Student: The target is a DNA base-flipping protein from Gammaproteobacteria, with this sequence: MDAQDSFPHRVWQIVAAIPEGYVTTYGDVARLAGSPRAARQVGGVLRRLPEGSTLPWHRVVNRHGAISLTGPDHQRQRQALLADGVQVSGSGQIDMQKYRWQY

The starting design is a 66-residue minibinder: MLEGMSLEEQLRYYEKESIKRFQKGQEEVREELRRKGKSKEEIREARRKRAKEFLRAFQAYLESLQ

In silico complex, binder last:
Amino acid sequence: MDAQDSFPHRVWQIVAAIPEGYVTTYGDVARLAGSPRAARQVGGVLRRLPEGSTLPWHRVVNRHGAISLTGPDHQRQRQALLADGVQVSGSGQIDMQKYRWQY
Amino acid sequence: MLEGMSLEEQLRYYEKESIKRFQKGQEEVREELRRKGKSKEEIREARRKRAKEFLRAFQAYLESLQ
Repeated sequence: MDAQDSFPHRVWQIVAAIPEGYVTTYGDVARLAGSPRAARQVGGVLRRLPEGSTLPWHRVVNRHGAISLTGPDHQRQRQALLADGVQVSGSGQIDMQKYRWQY
Repeated sequence: MLEGMSLEEQLRYYEKESIKRFQKGQEEVREELRRKGKSKEEIREARRKRAKEFLRAFQAYLESLQ
């Protein structure tokens, strides 16, 4: 496998490893994937996941500990996090000291 | 084998072969340790250790495909 073809695979693997009840950030995923400046590209990989994927994309939030999606996508992520046991405020804020996953 | 597959096909392959097995194992570890009365922190540490091994094994797998 070419090294330049492996970034989406590394993103998938890192995100798959986030356990229920925890979150991480787009920046953390990018850093662990070997491309520390690629947080927006992590978002792109996760937005392109096919229907039916079991990857827990909902466990990835922005650097401020917040859901950055809007509208129905925001509510979908919020409900998935609540189902995981992660407390999420009405504005989509998460206590990162309590819930941030450390690899 | 994965080189001829689309990104979507590659994801489905990984989900079938490794990610789903890993995710199922994480839930099994959580259920077993809860039955044994382990604390949330003990369960977190056990699942963290499994996740680190999963990341290492995946990197080795990717290298073997080169």

Where do they meet?

Tutor: The binder's two helices lie against a helical stretch of the target that includes H9, W12, Q13 and A17, and reach target loops carrying Y22, T54, W101 and Y103. All structures here, and all verdicts on whether binding rises, falls or holds, are computed rather than measured.

Student: The first step is E15A+F58V. What happens?

Tutor: Binder E15, on helix 1, hydrogen-bonds to target S53, while F58, on helix 2, rests against target H9, R10 and Q13. Computed binding goes up sharply, and this variant becomes the incumbent, the design that subsequent mutations build on. The binder shifts, with A15 against target H9 and Q13, and V58 against Q13. Smaller side chains may let the helices settle better, though neither mutation can be credited alone.

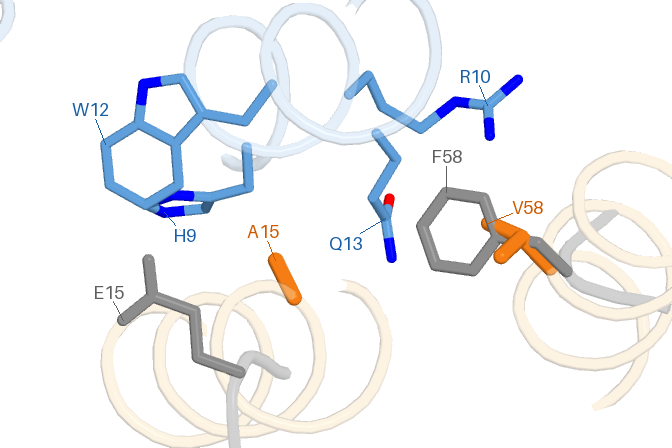
E15A+F58V beside target H9, R10, W12 and Q13, with old side chains in gray, new ones in orange and target residues in blue. Each close-up shows one of several predicted models, with close polar atoms joined by dashes; a bond that most other predictions lack is treated as absent in the text.

Student: What about I19L, which only moves a methyl group?

Tutor: Binder I19, on helix 1, nestles among target W12, Q13, A16 and L55. The swap is predicted to be very harmful, and the variant has no reliable placement on the target. Leucine is similarly hydrophobic, so the site probably depends on isoleucine's particular shape.

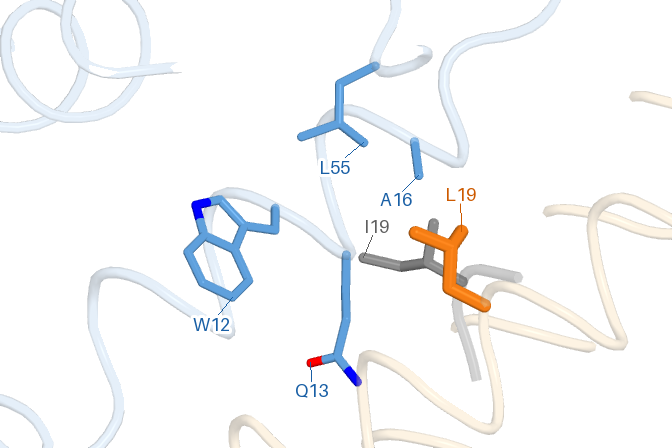
I19L with target W12, Q13, A16 and L55.

Student: Binder R12, also on helix 1, lies against target H9 and W12. How does R12Y fare?

Tutor: Computed binding goes down a long way. Tyrosine keeps the contact with target W12 but loses H9, and target M1 now touches binder L62 instead of L7. A flexible arginine may span the two target rings in a way that a stiff aromatic cannot.

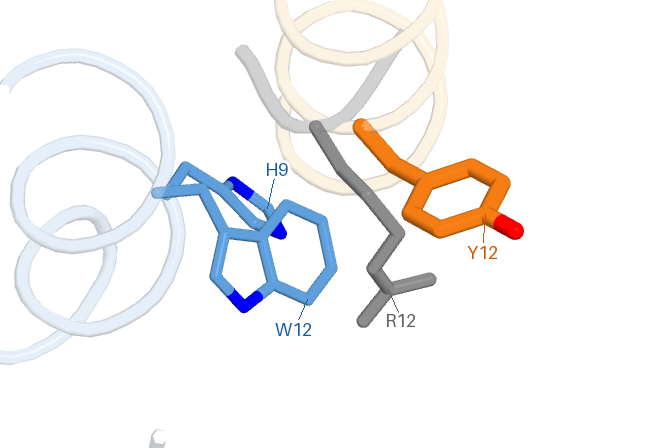
R12Y beside target H9 and W12.

Student: And K52Q+V58D, both on helix 2?

Tutor: Binder K52 touches target W101, and V58 touches target Q13. The pair is predicted to be strongly harmful, leaving no trustworthy pose. Partly burying aspartate's charge where valine sat is a plausible cause, but the glutamine could contribute too.

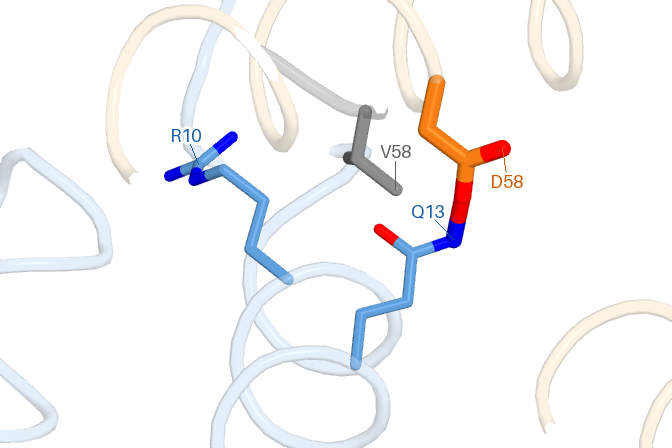
V58D near target R10 and Q13.

Student: Binder F54, on the same helix, also leans on target Q13. What does F54L do?

Tutor: It sends computed binding down steeply, and the binder's position becomes uncertain. Leucine keeps the nonpolar character but lacks the broad, flat ring, which may be needed to cover this part of the target helix.

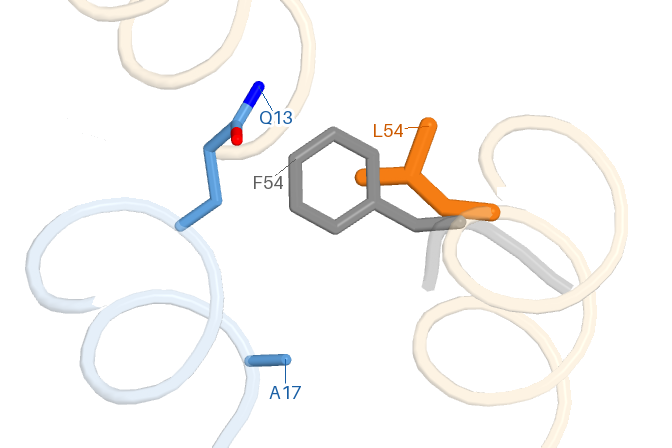
F54L with target Q13 and A17.

Student: What if helix 2 takes an aromatic, with R48W?

Tutor: Binder R48 lies along target Y22 and W101. The mutation is predicted to be very harmful, with no dependable pose to inspect. Aromatic neighbors do not guarantee room for another ring, and tryptophan may be too wide for a space that suits slender arginine.

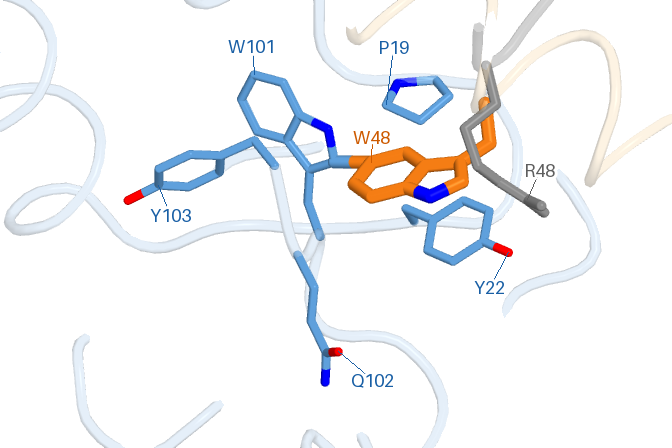
R48W among target P19, Y22, W101 and Y103.

Student: How does F54V+L55V turn out?

Tutor: Binder F54 meets target Q13, and the binder's L55 sits against target I14, A17 and Y103. Computed binding goes far down, and no convincing complex emerges. Valine has a shorter reach and favors helices less, so both packing and helix 2 may suffer. The two effects cannot be separated here.

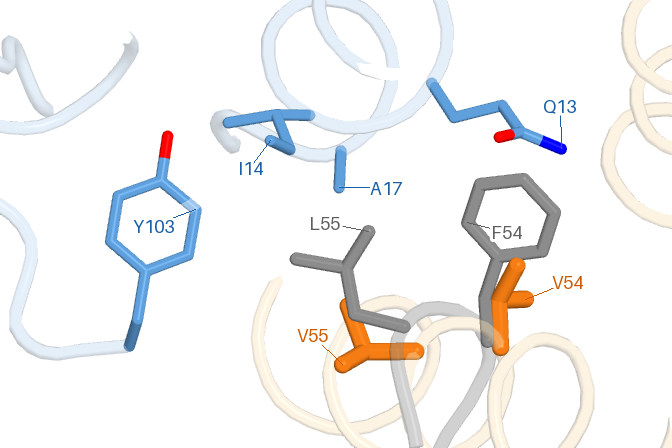
F54V+L55V beside target Q13, I14, A17 and Y103.

Student: Back at binder R48, next to target Y22 and W101, what comes of R48E?

Tutor: Reversing the charge is predicted to be highly harmful, again without a credible pose. Since tryptophan also fares poorly, this spot may want arginine's combination of length, flexibility and positive charge, which generally suits aromatic faces.

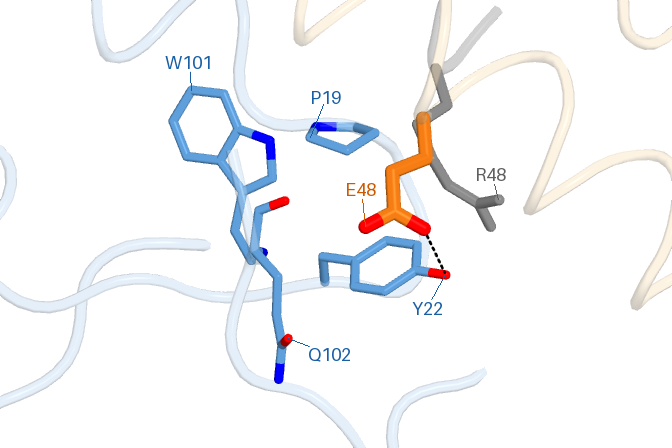
R48E near target P19, Y22 and W101.

Student: What about I19D+A51V, one on each helix?

Tutor: Binder I19 fills the patch formed by target W12, Q13, A16 and L55, while A51 faces target A17. Computed binding goes down heavily, and the binder cannot be placed with confidence. Aspartate brings charge to a largely nonpolar patch, and valine may crowd a close fit between alanines. Either could be responsible.

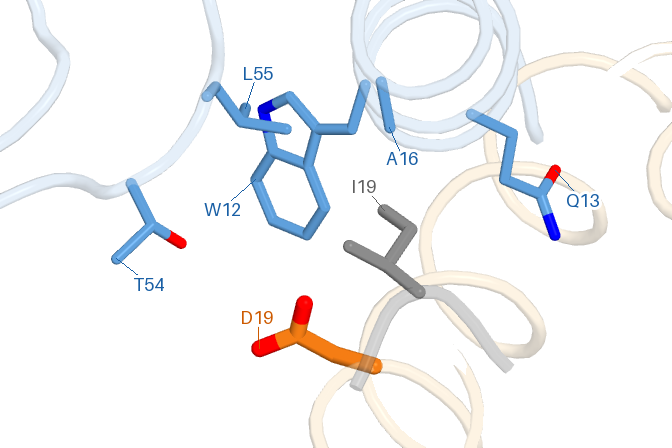
I19D with target W12, Q13, A16 and L55.

Student: Binder L62, near the end of helix 2, touches target R10. What happens with L62W?

Tutor: It is predicted to be helpful, and joins E15A+F58V in the incumbent. Tryptophan still lies against target R10 and adds a hydrogen bond to target Q13, although binder L55 loses touch with target A17. The likely advantage is that the indole ring offers both a broad surface and an NH donor.

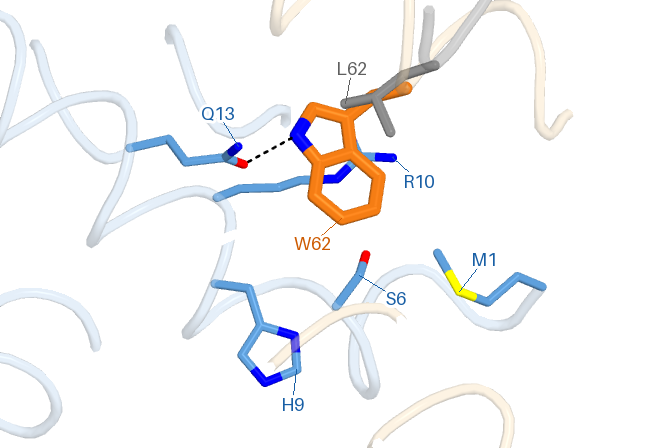
L62W beside target H9, R10 and Q13.

Student: How about two conservative mutations on helix 1, K16R+I19L?

Tutor: Binder K16 and I19 both contact target W12, and I19 also meets target Q13, A16 and L55. Together they take computed binding down sharply, with no reliable pose. I19L was already damaging alone and may be explanation enough, so this says little about K16R.

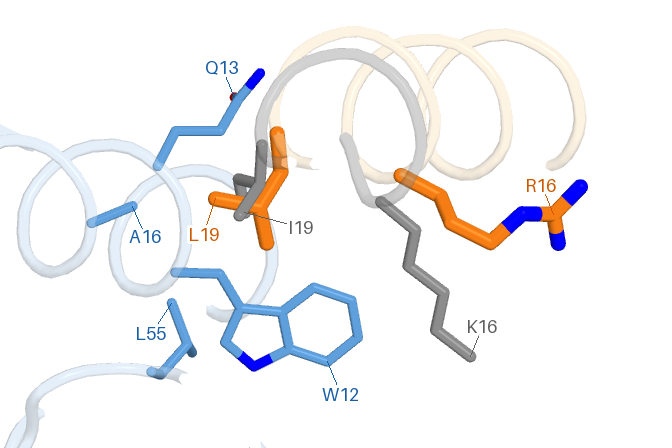
K16R+I19L with target W12, Q13, A16 and L55.

Student: Binder W62 rests on target R10 and hydrogen-bonds to target Q13. What does W62Q do?

Tutor: The prediction is that it is very harmful. Glutamine still reaches target R10 but makes no bond to Q13, and binder F54 loses a contact with target A17. Having a donor is apparently insufficient; the rigid ring may be what positions it.

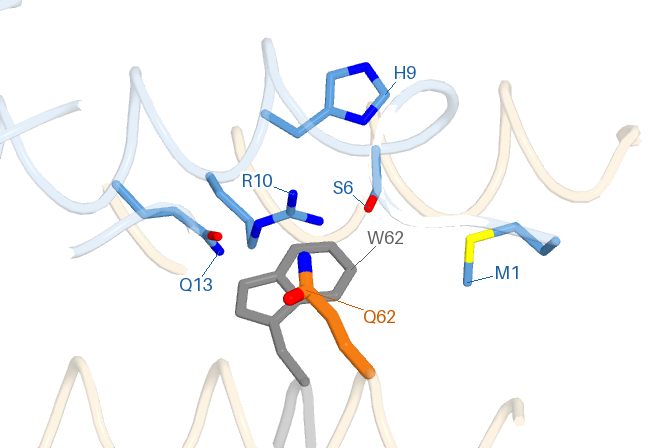
W62Q near target H9, R10 and Q13.

Student: Next is E8S+S18H, on helix 1. What changes?

Tutor: Binder E8 touches and hydrogen-bonds to target H9, and S18 bonds to target Q13. Computed binding stays about level, so the incumbent is kept. Serine only grazes target D5 and H9, histidine preserves the bond to Q13, and several helix 2 contacts rearrange. Both positions may be tolerant, or a loss and a gain may cancel.

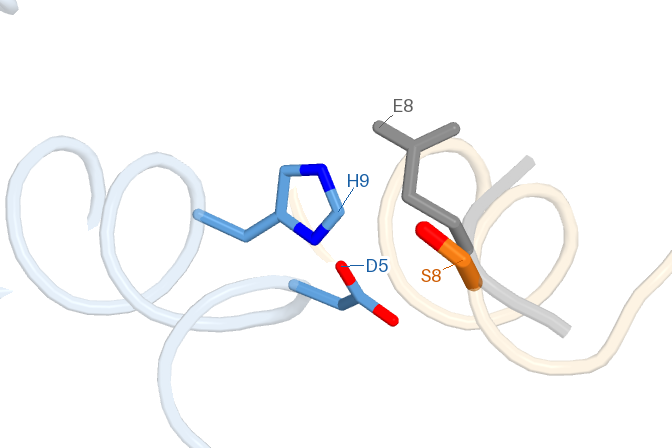
E8S beside target D5 and H9.

Student: And R30T, farther along helix 1?

Tutor: Binder R30 has no lasting contact with the target. The mutation is predicted to be harmless but brings no clear gain, and is not carried forward. Threonine makes no stable contact either, which probably explains the indifference, even though binder R48 picks up a hydrogen bond to target Y22.

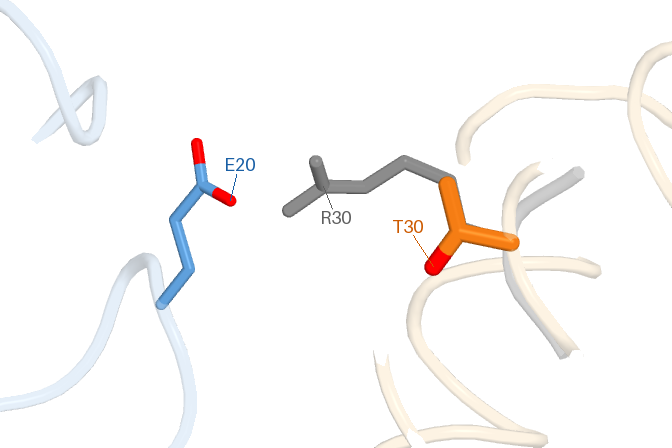
R30T with target E20.

Student: What does I19Q do to the binder's contact with target W12, Q13, A16 and L55?

Tutor: Computed binding goes down by a wide margin. Of those partners, glutamine retains only A16. Hydrogen bonds also vanish between binder E8 and target H9, and between binder Q23 and target T54. Taken with the leucine result, this suggests that isoleucine's nonpolar shape helps seat much of helix 1.

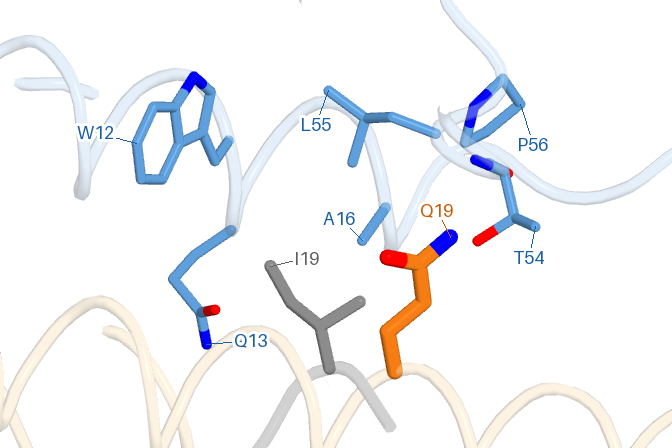
I19Q among target W12, Q13, A16, T54 and L55.

Student: How does L11F+W62L compare with the incumbent?

Tutor: Binder L11, on helix 1, touches target M1, while W62 engages target R10 and Q13. This step is predicted to be strongly harmful. Phenylalanine meets target S6 instead, leucine keeps only R10, and binder L7 and E8 lose their contacts with target M1 and H9. Undoing the helpful tryptophan probably accounts for some of the loss, leaving the share of L11F unknown.

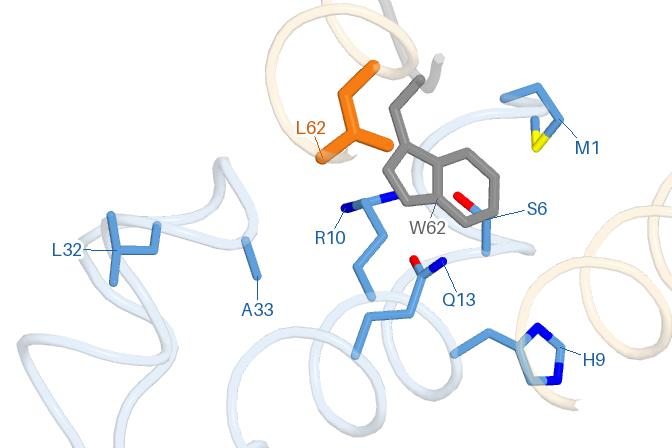
W62L beside target H9, R10 and Q13.

Student: Binder R48 contacts target Y22 and W101, and A51 contacts target A17. What about R48L+A51L?

Tutor: Computed binding goes down greatly. The binder adopts a different pose, with L48 on target Y103 and L51 against target L32, W101 and Y103. Extra bulk at 51 may push helix 2 out of place, or losing arginine may release it. New hydrophobic contacts need not mean a better fit.

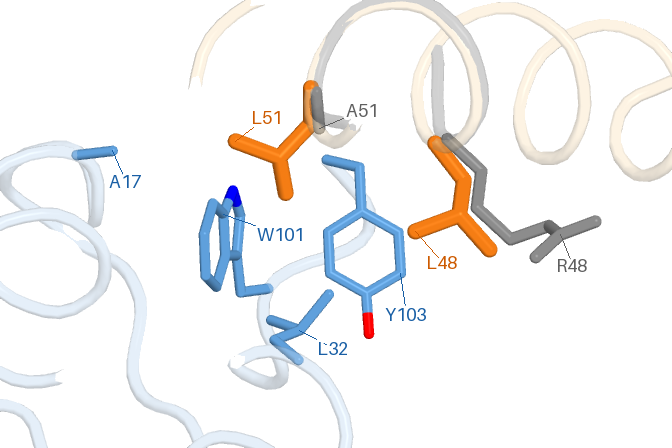
R48L+A51L with target A17, L32, W101 and Y103.

Student: Binder K52 lies against target W101. What is the effect of K52E?

Tutor: Computed binding goes up, making this the incumbent. Glutamate hydrogen-bonds to target W101 and nestles against both it and Y103. Binder L55 gains contacts with target A17 and W101, while binder R48 trades target W101 for P19. The likely reason is that a carboxylate can accept a bond from tryptophan's NH, which lysine cannot. Glutamine could too, but it appeared only alongside V58D, which may have masked any benefit.

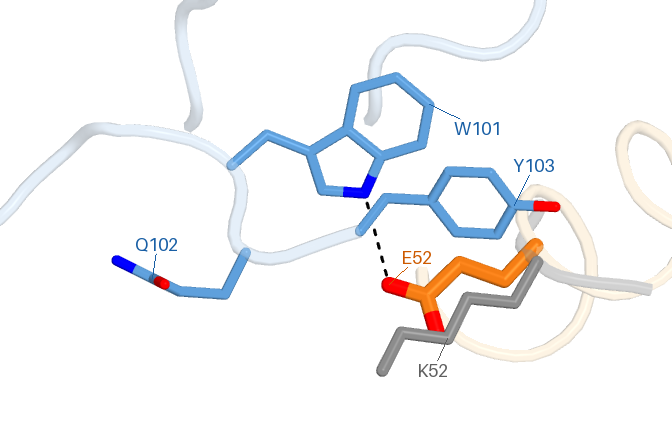
K52E beside target W101, Q102 and Y103.

Student: Which design ranks highest overall?

Tutor: The one carrying E15A+K52E+F58V+L62W. Its computed binding is far above that of the start, and its interface is predicted with confidence. Its sequence is: MLEGMSLEEQLRYYAKESIKRFQKGQEEVREELRRKGKSKEEIREARRKRAEEFLRAVQAYWESLQ

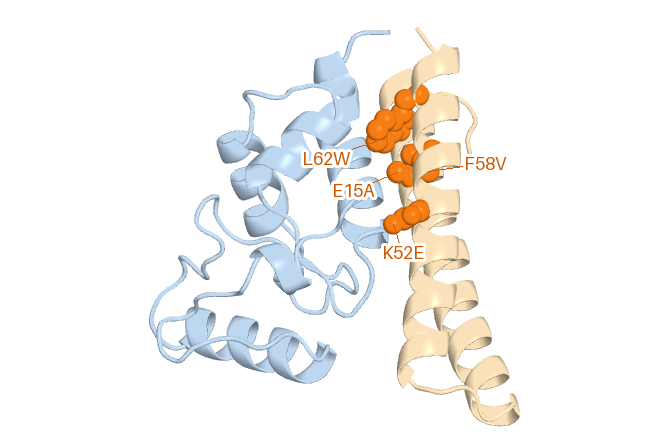
The whole final complex, with the target in pale blue, the binder in pale orange and side chains that differ from the start as orange spheres.

Student: So what does this target want from a binder?

Tutor: The predictions favor a close fit around the target helix from H9 to A17. On binder helix 1, that means isoleucine at 19 for the patch by target W12 and A16, and arginine at 12 across target H9 and W12. Small nonpolar residues at binder 15 and 58 are favored as a pair. On helix 2, the preferences are phenylalanine at 54, tryptophan at 62 bonding to target Q13, arginine at 48 beside target Y22, and glutamate at 52 bonding to target W101. Binder A51 and L55 look worth keeping, though they change only in combination with other mutations.

The predictions tolerate threonine at binder 30 and the pair E8S+S18H. They argue against polarity or altered branching at 19, smaller side chains at 54 or 62, aromatics in place of the arginines at 12 and 48, and negative charge at 48 or, less certainly, at 58.